# Redesigning a minibinder against the flagellar protein FliT

The target was flagellar protein FliT from Desulfovibrionaceae.

Target sequence: MSQCMNLLAQALDAGERELECIASGEVDGIEEAAQERGRLIEEAWSLRETEQVSVDELLEKLQKLKSMQGKLSREARSLHSNLSEDISRMKKQGRRLAGYHKATKVTPLYSRFVSKQG

Starting minibinder: EDEEEEEEAEEEEEEAEALVALAKDRVKDPAELRRIMRAALEVIRRRADSIGGDDDDGKRYLRIMAIYIKQEFEELVLEQLADDIKEDAIRRQ

The predicted pose of the binder on its target:
């Protein structure tokens, strides 16, 4: 088995760990597994030209990775959507966040992250 | 000008989705897609760091948003990688 194929197999393993962490809501684990999966795919791709990997083997692994990615994307989208709903519900119910006191010291201008110079 | 945090959260989600859609239509190079992804994730990370340590819910929300954005970009990367392999196979007929 070429190193390219070995790295792609490791990326699939990382994807399985990522799915488990999404299901449990373990954010640190999601971030770590996703970063490792991306790195493994990137490294495998750079090696494929040198190792002259079979197209059929590459496509087989890519299709497994795409299937895994579809599951990951659906679960991550669901996790994000549920959190967005919880935040919106708290606002409509007048619930306080951790900073109940209106005079919190934080006044963030997050909408300015993208350089929107007039 | 709207300075309320409710509108900022909706704007962030819209900006992130727009960036993914723009990349989907305009970028075919997996390395460039990853570079754009990392830049977007860095912006989100800096915002999470600026929130202050007491607002764990806000930080968790931003980290989950970053996870979602990363997944959208990774999906685009894998589609492009598969397209590249299929194009190479066609050229070798």
């Amino acid at each position: 088995m070429s190193q390219c194929m070995n790295l792609l197999a490791q990326a699939l393993d990382a994807g399985e760990r990522e799915l488990e962490c999404i299901a449990s809501g373990e954010v640190d684990g999601i971030e770590e597994a996703a970063q490792e999966r991306g790195r493994l795919i990137e490294e495998a791709w750079s090696l494929r030209e040198t190792e002259q990997v079979s197209v059929d083997e590459l496509l087989e692994k890519l299709q497994k990775l795409k299937s895994m990615q579809g599951k990951l994307s659906r679960e991550a989208r669901s996790l994000h959507s549920n959190l967005s709903e919880d935040i919106s519900r708290m606002k409509k119910q007048g619930r306080r966040l951790a900073g109940y006191h209106k005079a919190t010291k934080v006044t963030p201008l997050y909408s300015r992250f993208v350089s929107k110079q007039g | 000008e709207d300075e309320e945090e409710e509108e900022e959260a909706e704007e962030e989600e819209e900006e992130a989705e727009a960036l993914v859609a723009l990349a989907k239509d305009r970028v075919k190079d997996p390395a460039e897609l990853r570079r754009i992804m990392r830049a977007a994730l860095e912006v989100i990370r800096r915002r999470a760091d600026s929130i202050g340590g007491d607002d764990d819910d806000g930080k968790r929300y931003l980290r989950i948003m970053a996870i979602y954005i990363k997944q959208e970009f990774e999906e685009l990367v894998l589609e492009q990688l598969a397209d590249d392999i299929k194009e190479d196979a066609i050229r070798r007929q």

All structures and binding effects described here were computed, not measured.

## 1. R60L + Y68R

My read on R60L + Y68R was a probable gain in affinity, and the variant became the working design. Both changes lay in the binder's third helix. Leu60 gave up arginine's hydrogen bond to the backbone of target Gly25, but kept touching Val27 and reached Leu83, plausible partners for a nonpolar side chain. Arg68 lay against target Arg77 and His80 as tyrosine had, adding contact with Ala76 and a hydrogen bond to His80. Either change could have been responsible.

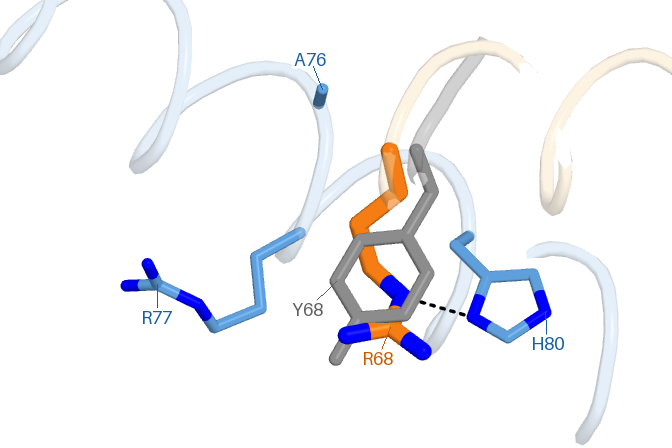
Y68R is shown with the old side chain in gray, the new one in orange, and target Ala76, Arg77 and His80 in blue. These views use one predicted model apiece and draw its polar contacts as dashes; the text counts only contacts that most of the models share.

## 2. A31H + R38D + Q71Y

A31H + R38D + Q71Y was worth a look because it left predicted binding about the same. Neither second-helix position, 31 or 38, held a steady target contact before or after. In the third helix, Gln71 had hydrogen-bonded to target Glu18, Arg37 and Gln69. Tyrosine kept only the Glu18 bond but spread its ring against Glu18, Gln69 and Ala76, perhaps compensating. The working design stayed unchanged.

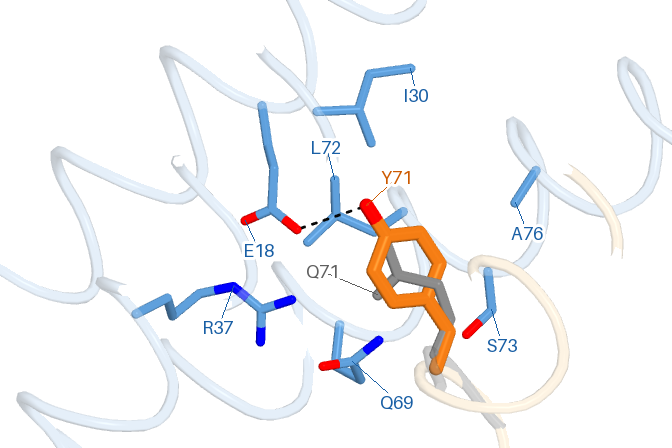
Q71Y is shown with target Glu18, Ile30, Arg37, Gln69, Leu72, Ser73 and Ala76.

## 3. D2L + E6I + E74M

For the D2L + E6I + E74M variant, predicted binding improved, and all three changes were kept. Neither new first-helix residue touched the target steadily, and Ile6 forfeited glutamate's salt bridge to target Arg95. In the third helix, Glu74 had only grazed the target, whereas Met74 settled against its Gln69. That flexible, uncharged side chain may have helped, though it was not tested alone.

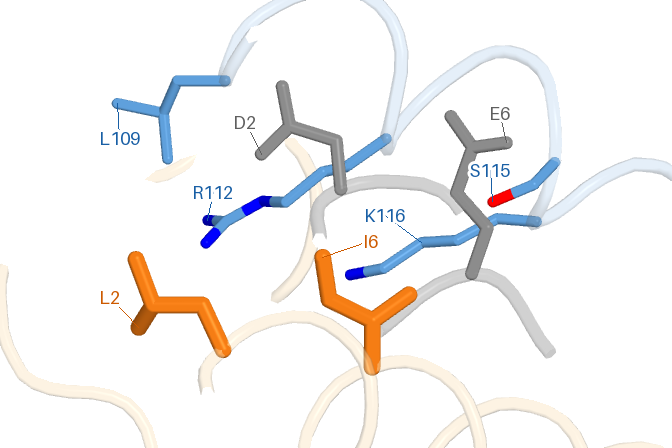
E6I and D2L are shown with target Leu109, Arg112, Ser115 and Lys116, the old binder laid onto the new pose.

## 4. E10W + D57Y + R63V

For predicted binding, E10W + D57Y + R63V was harmful, so it was dropped. Position 10 remained without steady contact, while Tyr57 gained contact with target Met90. Binder Arg63 had rested on target Val27 and formed salt bridges with Asp28 and Glu31. Short, neutral valine only skimmed this patch, and the binder shifted. Losing the charge pairing probably outweighed the new aromatic contact.

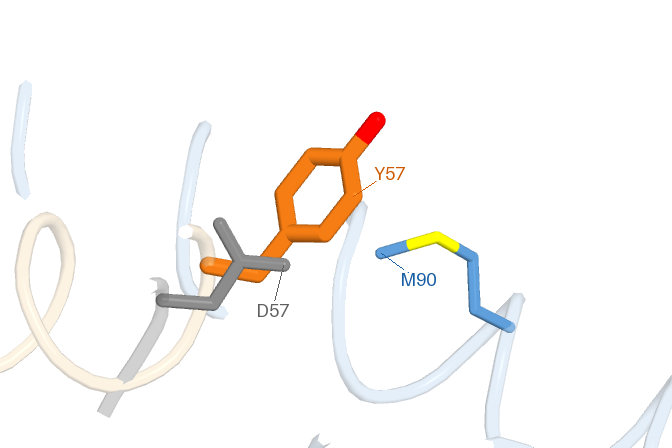
D57Y is shown with target Met90.

## 5. L60A + E75K + A89V

One would have expected L60A + E75K + A89V to bind more weakly than the working design, and it was set aside. Ala60 lost leucine's contact with target Val27. Binder Glu75 had touched target Gln69 and hydrogen-bonded to Ser73; lysine lost both interactions and brought a positive charge near target Arg77. Val89 met target Val55, as alanine had. The pose moved, with the first two changes the likelier culprits.

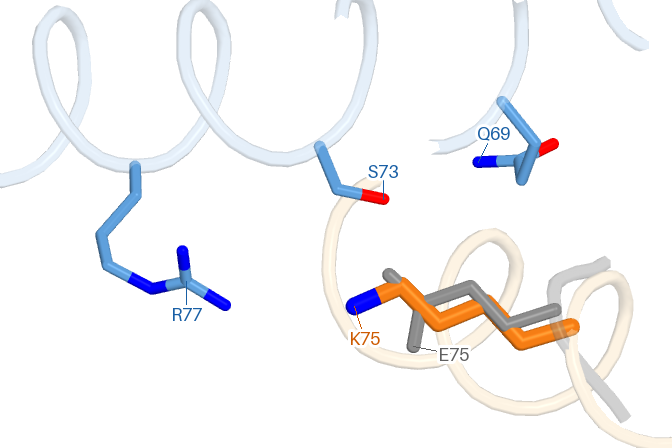
E75K is shown with target Gln69, Ser73 and Arg77.

## 6. L2E + Q71P + M74E

Applied to this binder, L2E + Q71P + M74E was predicted to be detrimental and was not kept. Glu2 merely brushed target Lys102, while Glu74 gained a salt bridge to target Arg37. Pro71, however, lost all of glutamine's hydrogen bonds to the target. Proline also tends to distort helices, which may explain why the pose shifted.

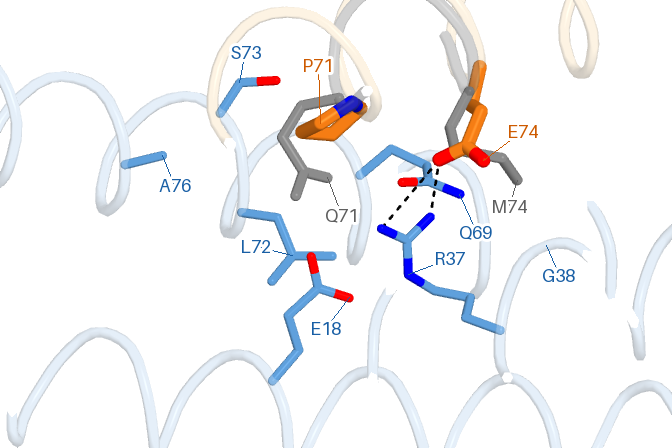
Q71P and M74E are shown with target Glu18, Arg37, Gly38, Gln69, Leu72, Ser73 and Ala76.

## 7. R34S + Q71E + I85V

My read on R34S + Q71E + I85V was a probable gain in affinity, and this became the working design. Glu71 turned glutamine's hydrogen bond with target Arg37 into a salt bridge and kept the bonds to Gln69, although its charge now sat near target Glu18. Val85 retained isoleucine's contacts with target Trp45, Leu58 and Leu59 but lost Leu62. Ser34, replacing an arginine without steady contacts, grazed target Glu42. The new salt bridge was a plausible contributor, but the pose also changed and no change was isolated.

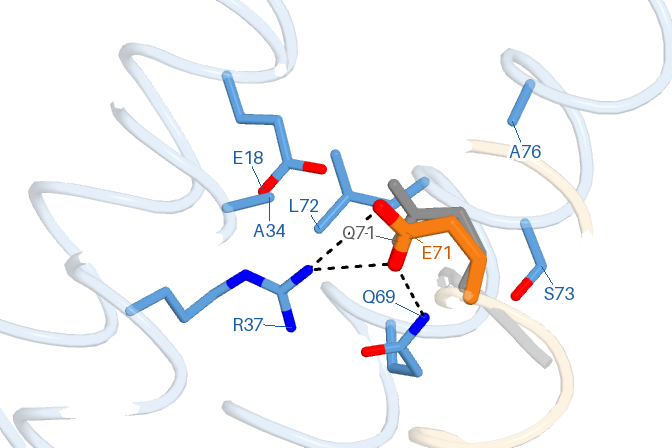
Q71E is shown with target Glu18, Ala34, Arg37, Gln69, Leu72, Ser73 and Ala76.

## 8. Y61L + E71Y + D84N

Y61L + E71Y + D84N merited a look because it impaired predicted binding; it was discarded. Leu61 still covered target Leu83, Ser84 and Ile87 but lost tyrosine's packing and hydrogen bond with His80. Tyr71 exchanged the salt bridge to target Arg37 for a hydrogen bond to Glu18, and Asn84 newly touched target Trp45. Tyrosine at 71 had seemed tolerable in place of glutamine, so the cost may have come from losing glutamate, Tyr61 or both.

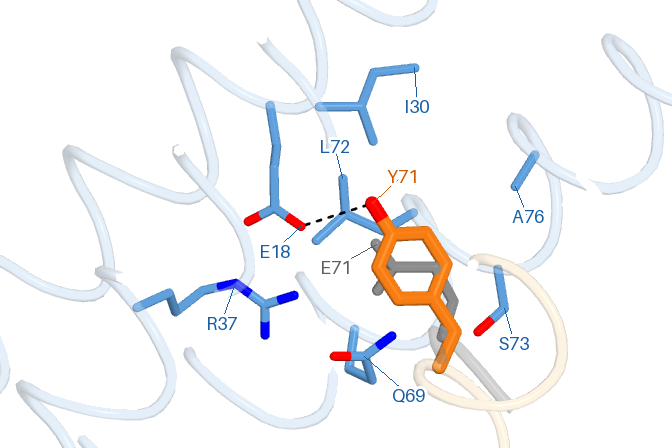
E71Y is shown with target Glu18, Ile30, Arg37, Gln69, Leu72, Ser73 and Ala76.

## 9. D55E + R68K + E71I

For the D55E + R68K + E71I variant, predicted binding deteriorated sharply, ruling it out. Loop position 55 had no steady contact either way. Lys68 lost arginine's contact with target Arg77. Ile71 still leaned on target Leu72 and Ser73, but its hydrocarbon side chain could neither pair with Arg37 nor hydrogen-bond to Gln69. The pose shifted, and packing alone seemed insufficient at this polar site.

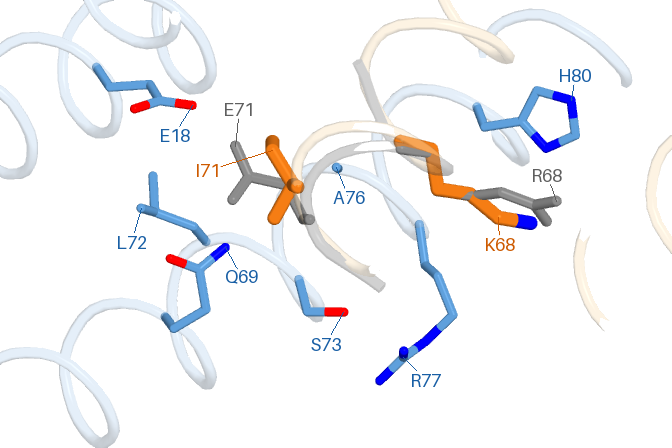
E71I and R68K are shown with target Glu18, Gln69, Leu72, Ser73, Ala76, Arg77 and His80.

## 10. D55Y + L78M + V85N

For modelled binding, D55Y + L78M + V85N was very harmful and was rejected. Position 55 again made no steady contact. Met78 kept leucine's contacts with target Leu65 and Gln69 but lost Lys66. Asn85 lost valine's contacts with target Trp45 and Leu59 and sat against Leu58 and Leu62. Placing a polar amide among leucines was probably costly.

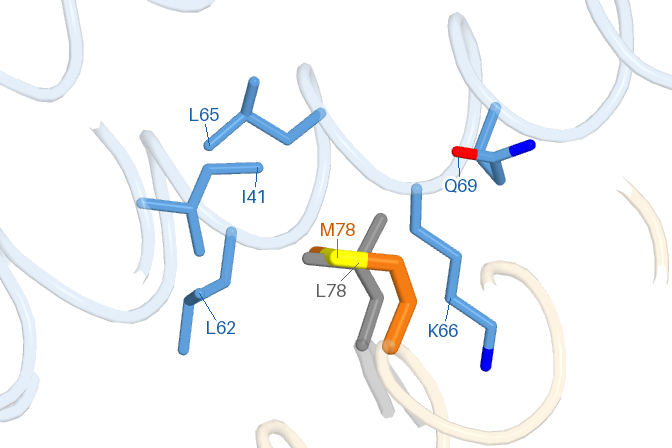
L78M is shown with target Ile41, Leu62, Leu65, Lys66 and Gln69.

## 11. D56T + L60R + R63Y

One would have expected D56T + L60R + R63Y to bind less tightly, so the working design stood. Loop position 56 stayed without steady contact. Arg60 recovered its hydrogen bond to target Gly25 but gave up Leu83. Tyr63 still touched target Val27, yet lost the salt bridges to Asp28 and Glu31, and the pose moved. Like valine earlier, it suggested that this acidic patch preferred a positive partner.

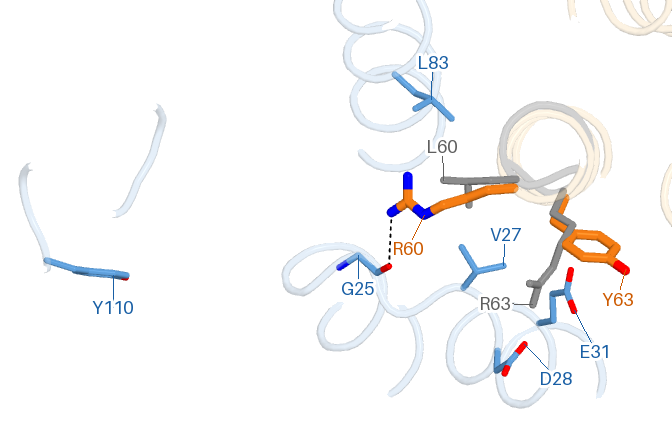
R63Y and L60R are shown with target Gly25, Val27, Asp28, Glu31, Leu83 and Tyr110.

## 12. L60A + E75K + D88N

Applied to the working design, L60A + E75K + D88N was predicted to be strongly detrimental and was dropped. Ala60 scarcely reached target Leu83, where leucine had rested. Lys75 stayed against target Gln69 and Ser73 but lost the hydrogen bond to Ser73. Neutral Asn88 gave up aspartate's salt bridge to target Arg48. L60A and E75K had now appeared together in two setbacks, so their effects could not be separated.

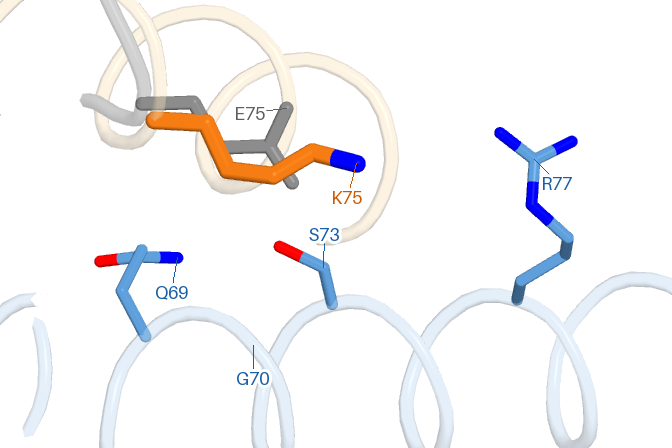
E75K is shown with target Gln69, Gly70, Ser73 and Arg77.

## 13. A31H + E79D

My read on A31H + E79D was a probable large loss in affinity, and neither change was kept. His31, like alanine, had no steady contact. Asp79 actually formed a salt bridge with target Lys66, which glutamate had only grazed, while binder Glu3 came off target Lys91. These contacts did not explain so large a drop.

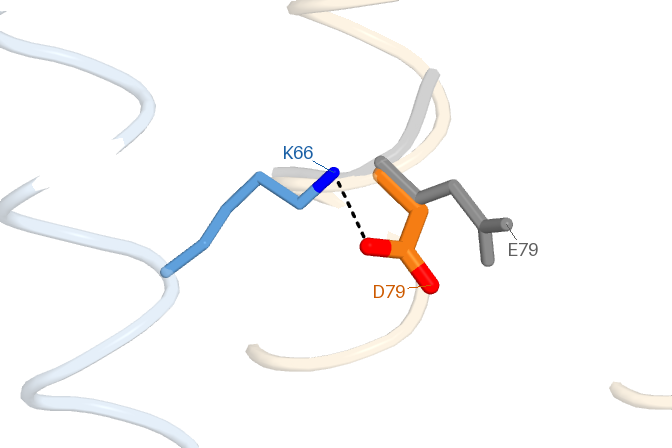
E79D is shown with target Lys66.

## 14. D56R + E71R + A89E

D56R + E71R + A89E deserved a look because it greatly impaired predicted binding, and it too was discarded. Position 56 still had no steady contact. Arg71 formed a salt bridge with target Glu18 but lost glutamate's bridge to Arg37 and its side-chain hydrogen bond to Gln69. Glu89 placed a charge against nonpolar target Val55, where alanine had been. Either mismatch could have mattered.

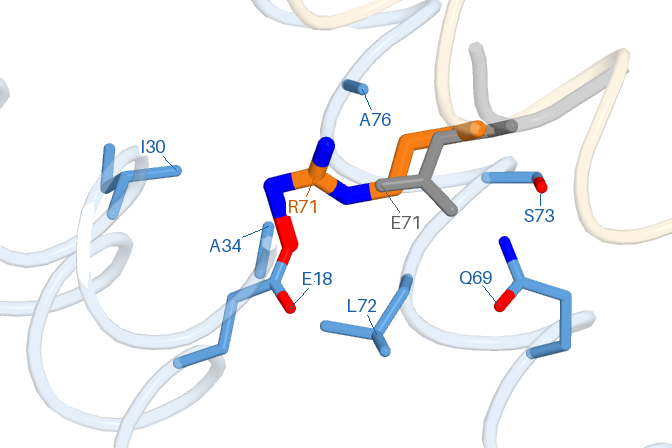
E71R is shown with target Glu18, Ile30, Ala34, Gln69, Leu72, Ser73 and Ala76.

## 15. E75N + V85I + K86L

For the E75N + V85I + K86L variant, binding probably weakened, so it was not adopted. The shorter Asn75 kept the hydrogen bond to target Ser73 but no longer nestled against Gln69 and Ser73. Ile85 regained target Leu62, and Leu86 touched target Leu59 as lysine had. Lost packing at 75 was a possible cause; the extra hydrophobic bulk did not rescue the variant.

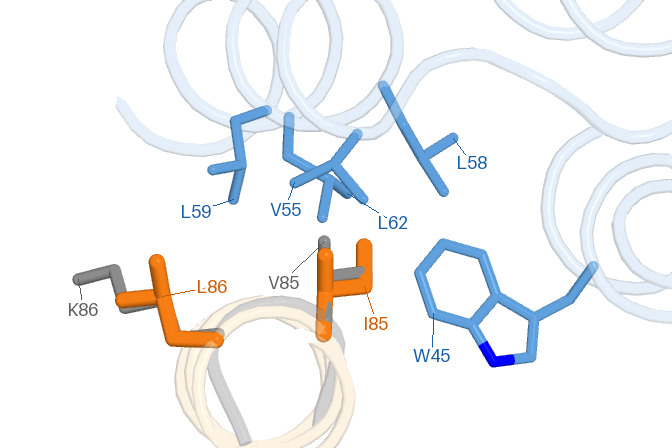
V85I and K86L are shown with target Trp45, Val55, Leu58, Leu59 and Leu62.

## 16. M65H + L78Q + L81H

For predicted binding, M65H + L78Q + L81H was harmful and was left behind. His65 and His81 preserved their predecessors' contacts with target His80 and Trp45, respectively. Gln78 traded leucine's packing on target Lys66 for hydrogen bonds to its backbone and to Gln69, and the pose shifted. All three changes made nonpolar contact residues more polar, a cost the new bonds apparently did not repay.

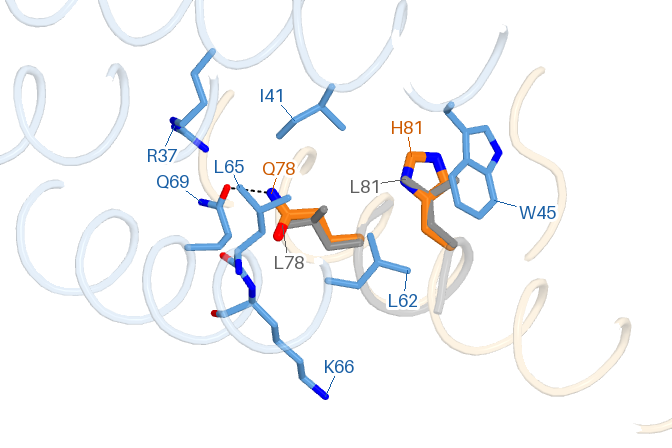
L78Q and L81H are shown with target Arg37, Ile41, Trp45, Leu62, Leu65, Lys66 and Gln69.

## The final design and what FliT favored

The best design was variant 7, carrying D2L + E6I + R34S + R60L + Y68R + Q71E + E74M + I85V. It was predicted to bind far better than the start, with a confidently modelled interface.

Final sequence: ELEEEIEEAEEEEEEAEALVALAKDRVKDPAELSRIMRAALEVIRRRADSIGGDDDDGKLYLRIMAIRIKEEFMELVLEQLADDVKEDAIRRQ

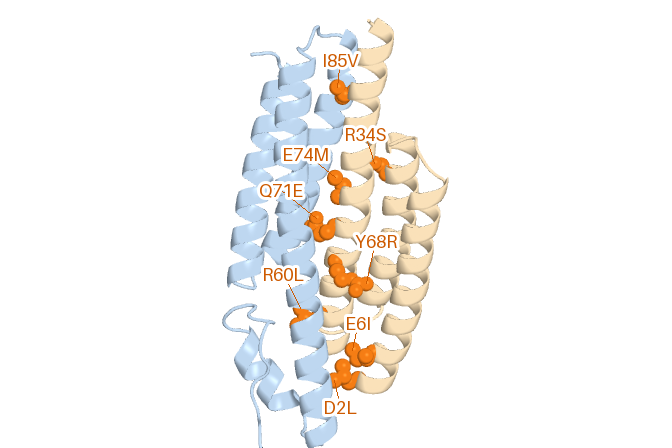
The final complex is shown with the target in pale blue, the binder in pale orange, and side chains that differ from the start as orange spheres.

The binder's third helix carried most of the interface. Since changes always came in groups, individual preferences remained inferences. The predictions favored nonpolar side chains at Leu60 against target Leu83, Met65 against His80, Leu78 against Leu65, Leu81 against Trp45, and Val85 and Ala89 against the patch of Val55, Leu58 and Leu59. Binder Ile64 and Ile67 also packed against the target but were never varied.

Among polar contacts, the predictions favored binder Arg63 for target Asp28 and Glu31, Glu71 for Arg37 and Gln69, Glu75 for Ser73, and Asp88 for Arg48. Long side chains appeared to suit the surfaces between, with binder Tyr61 and Arg68 on target His80 and Met74 on Gln69.

The predictions argued against removing or reversing those charges, shrinking Leu60, putting proline in the binding helix, and placing polar groups on the hydrophobic patches. A new salt bridge or hydrogen bond was not in itself a reliable sign of better predicted binding.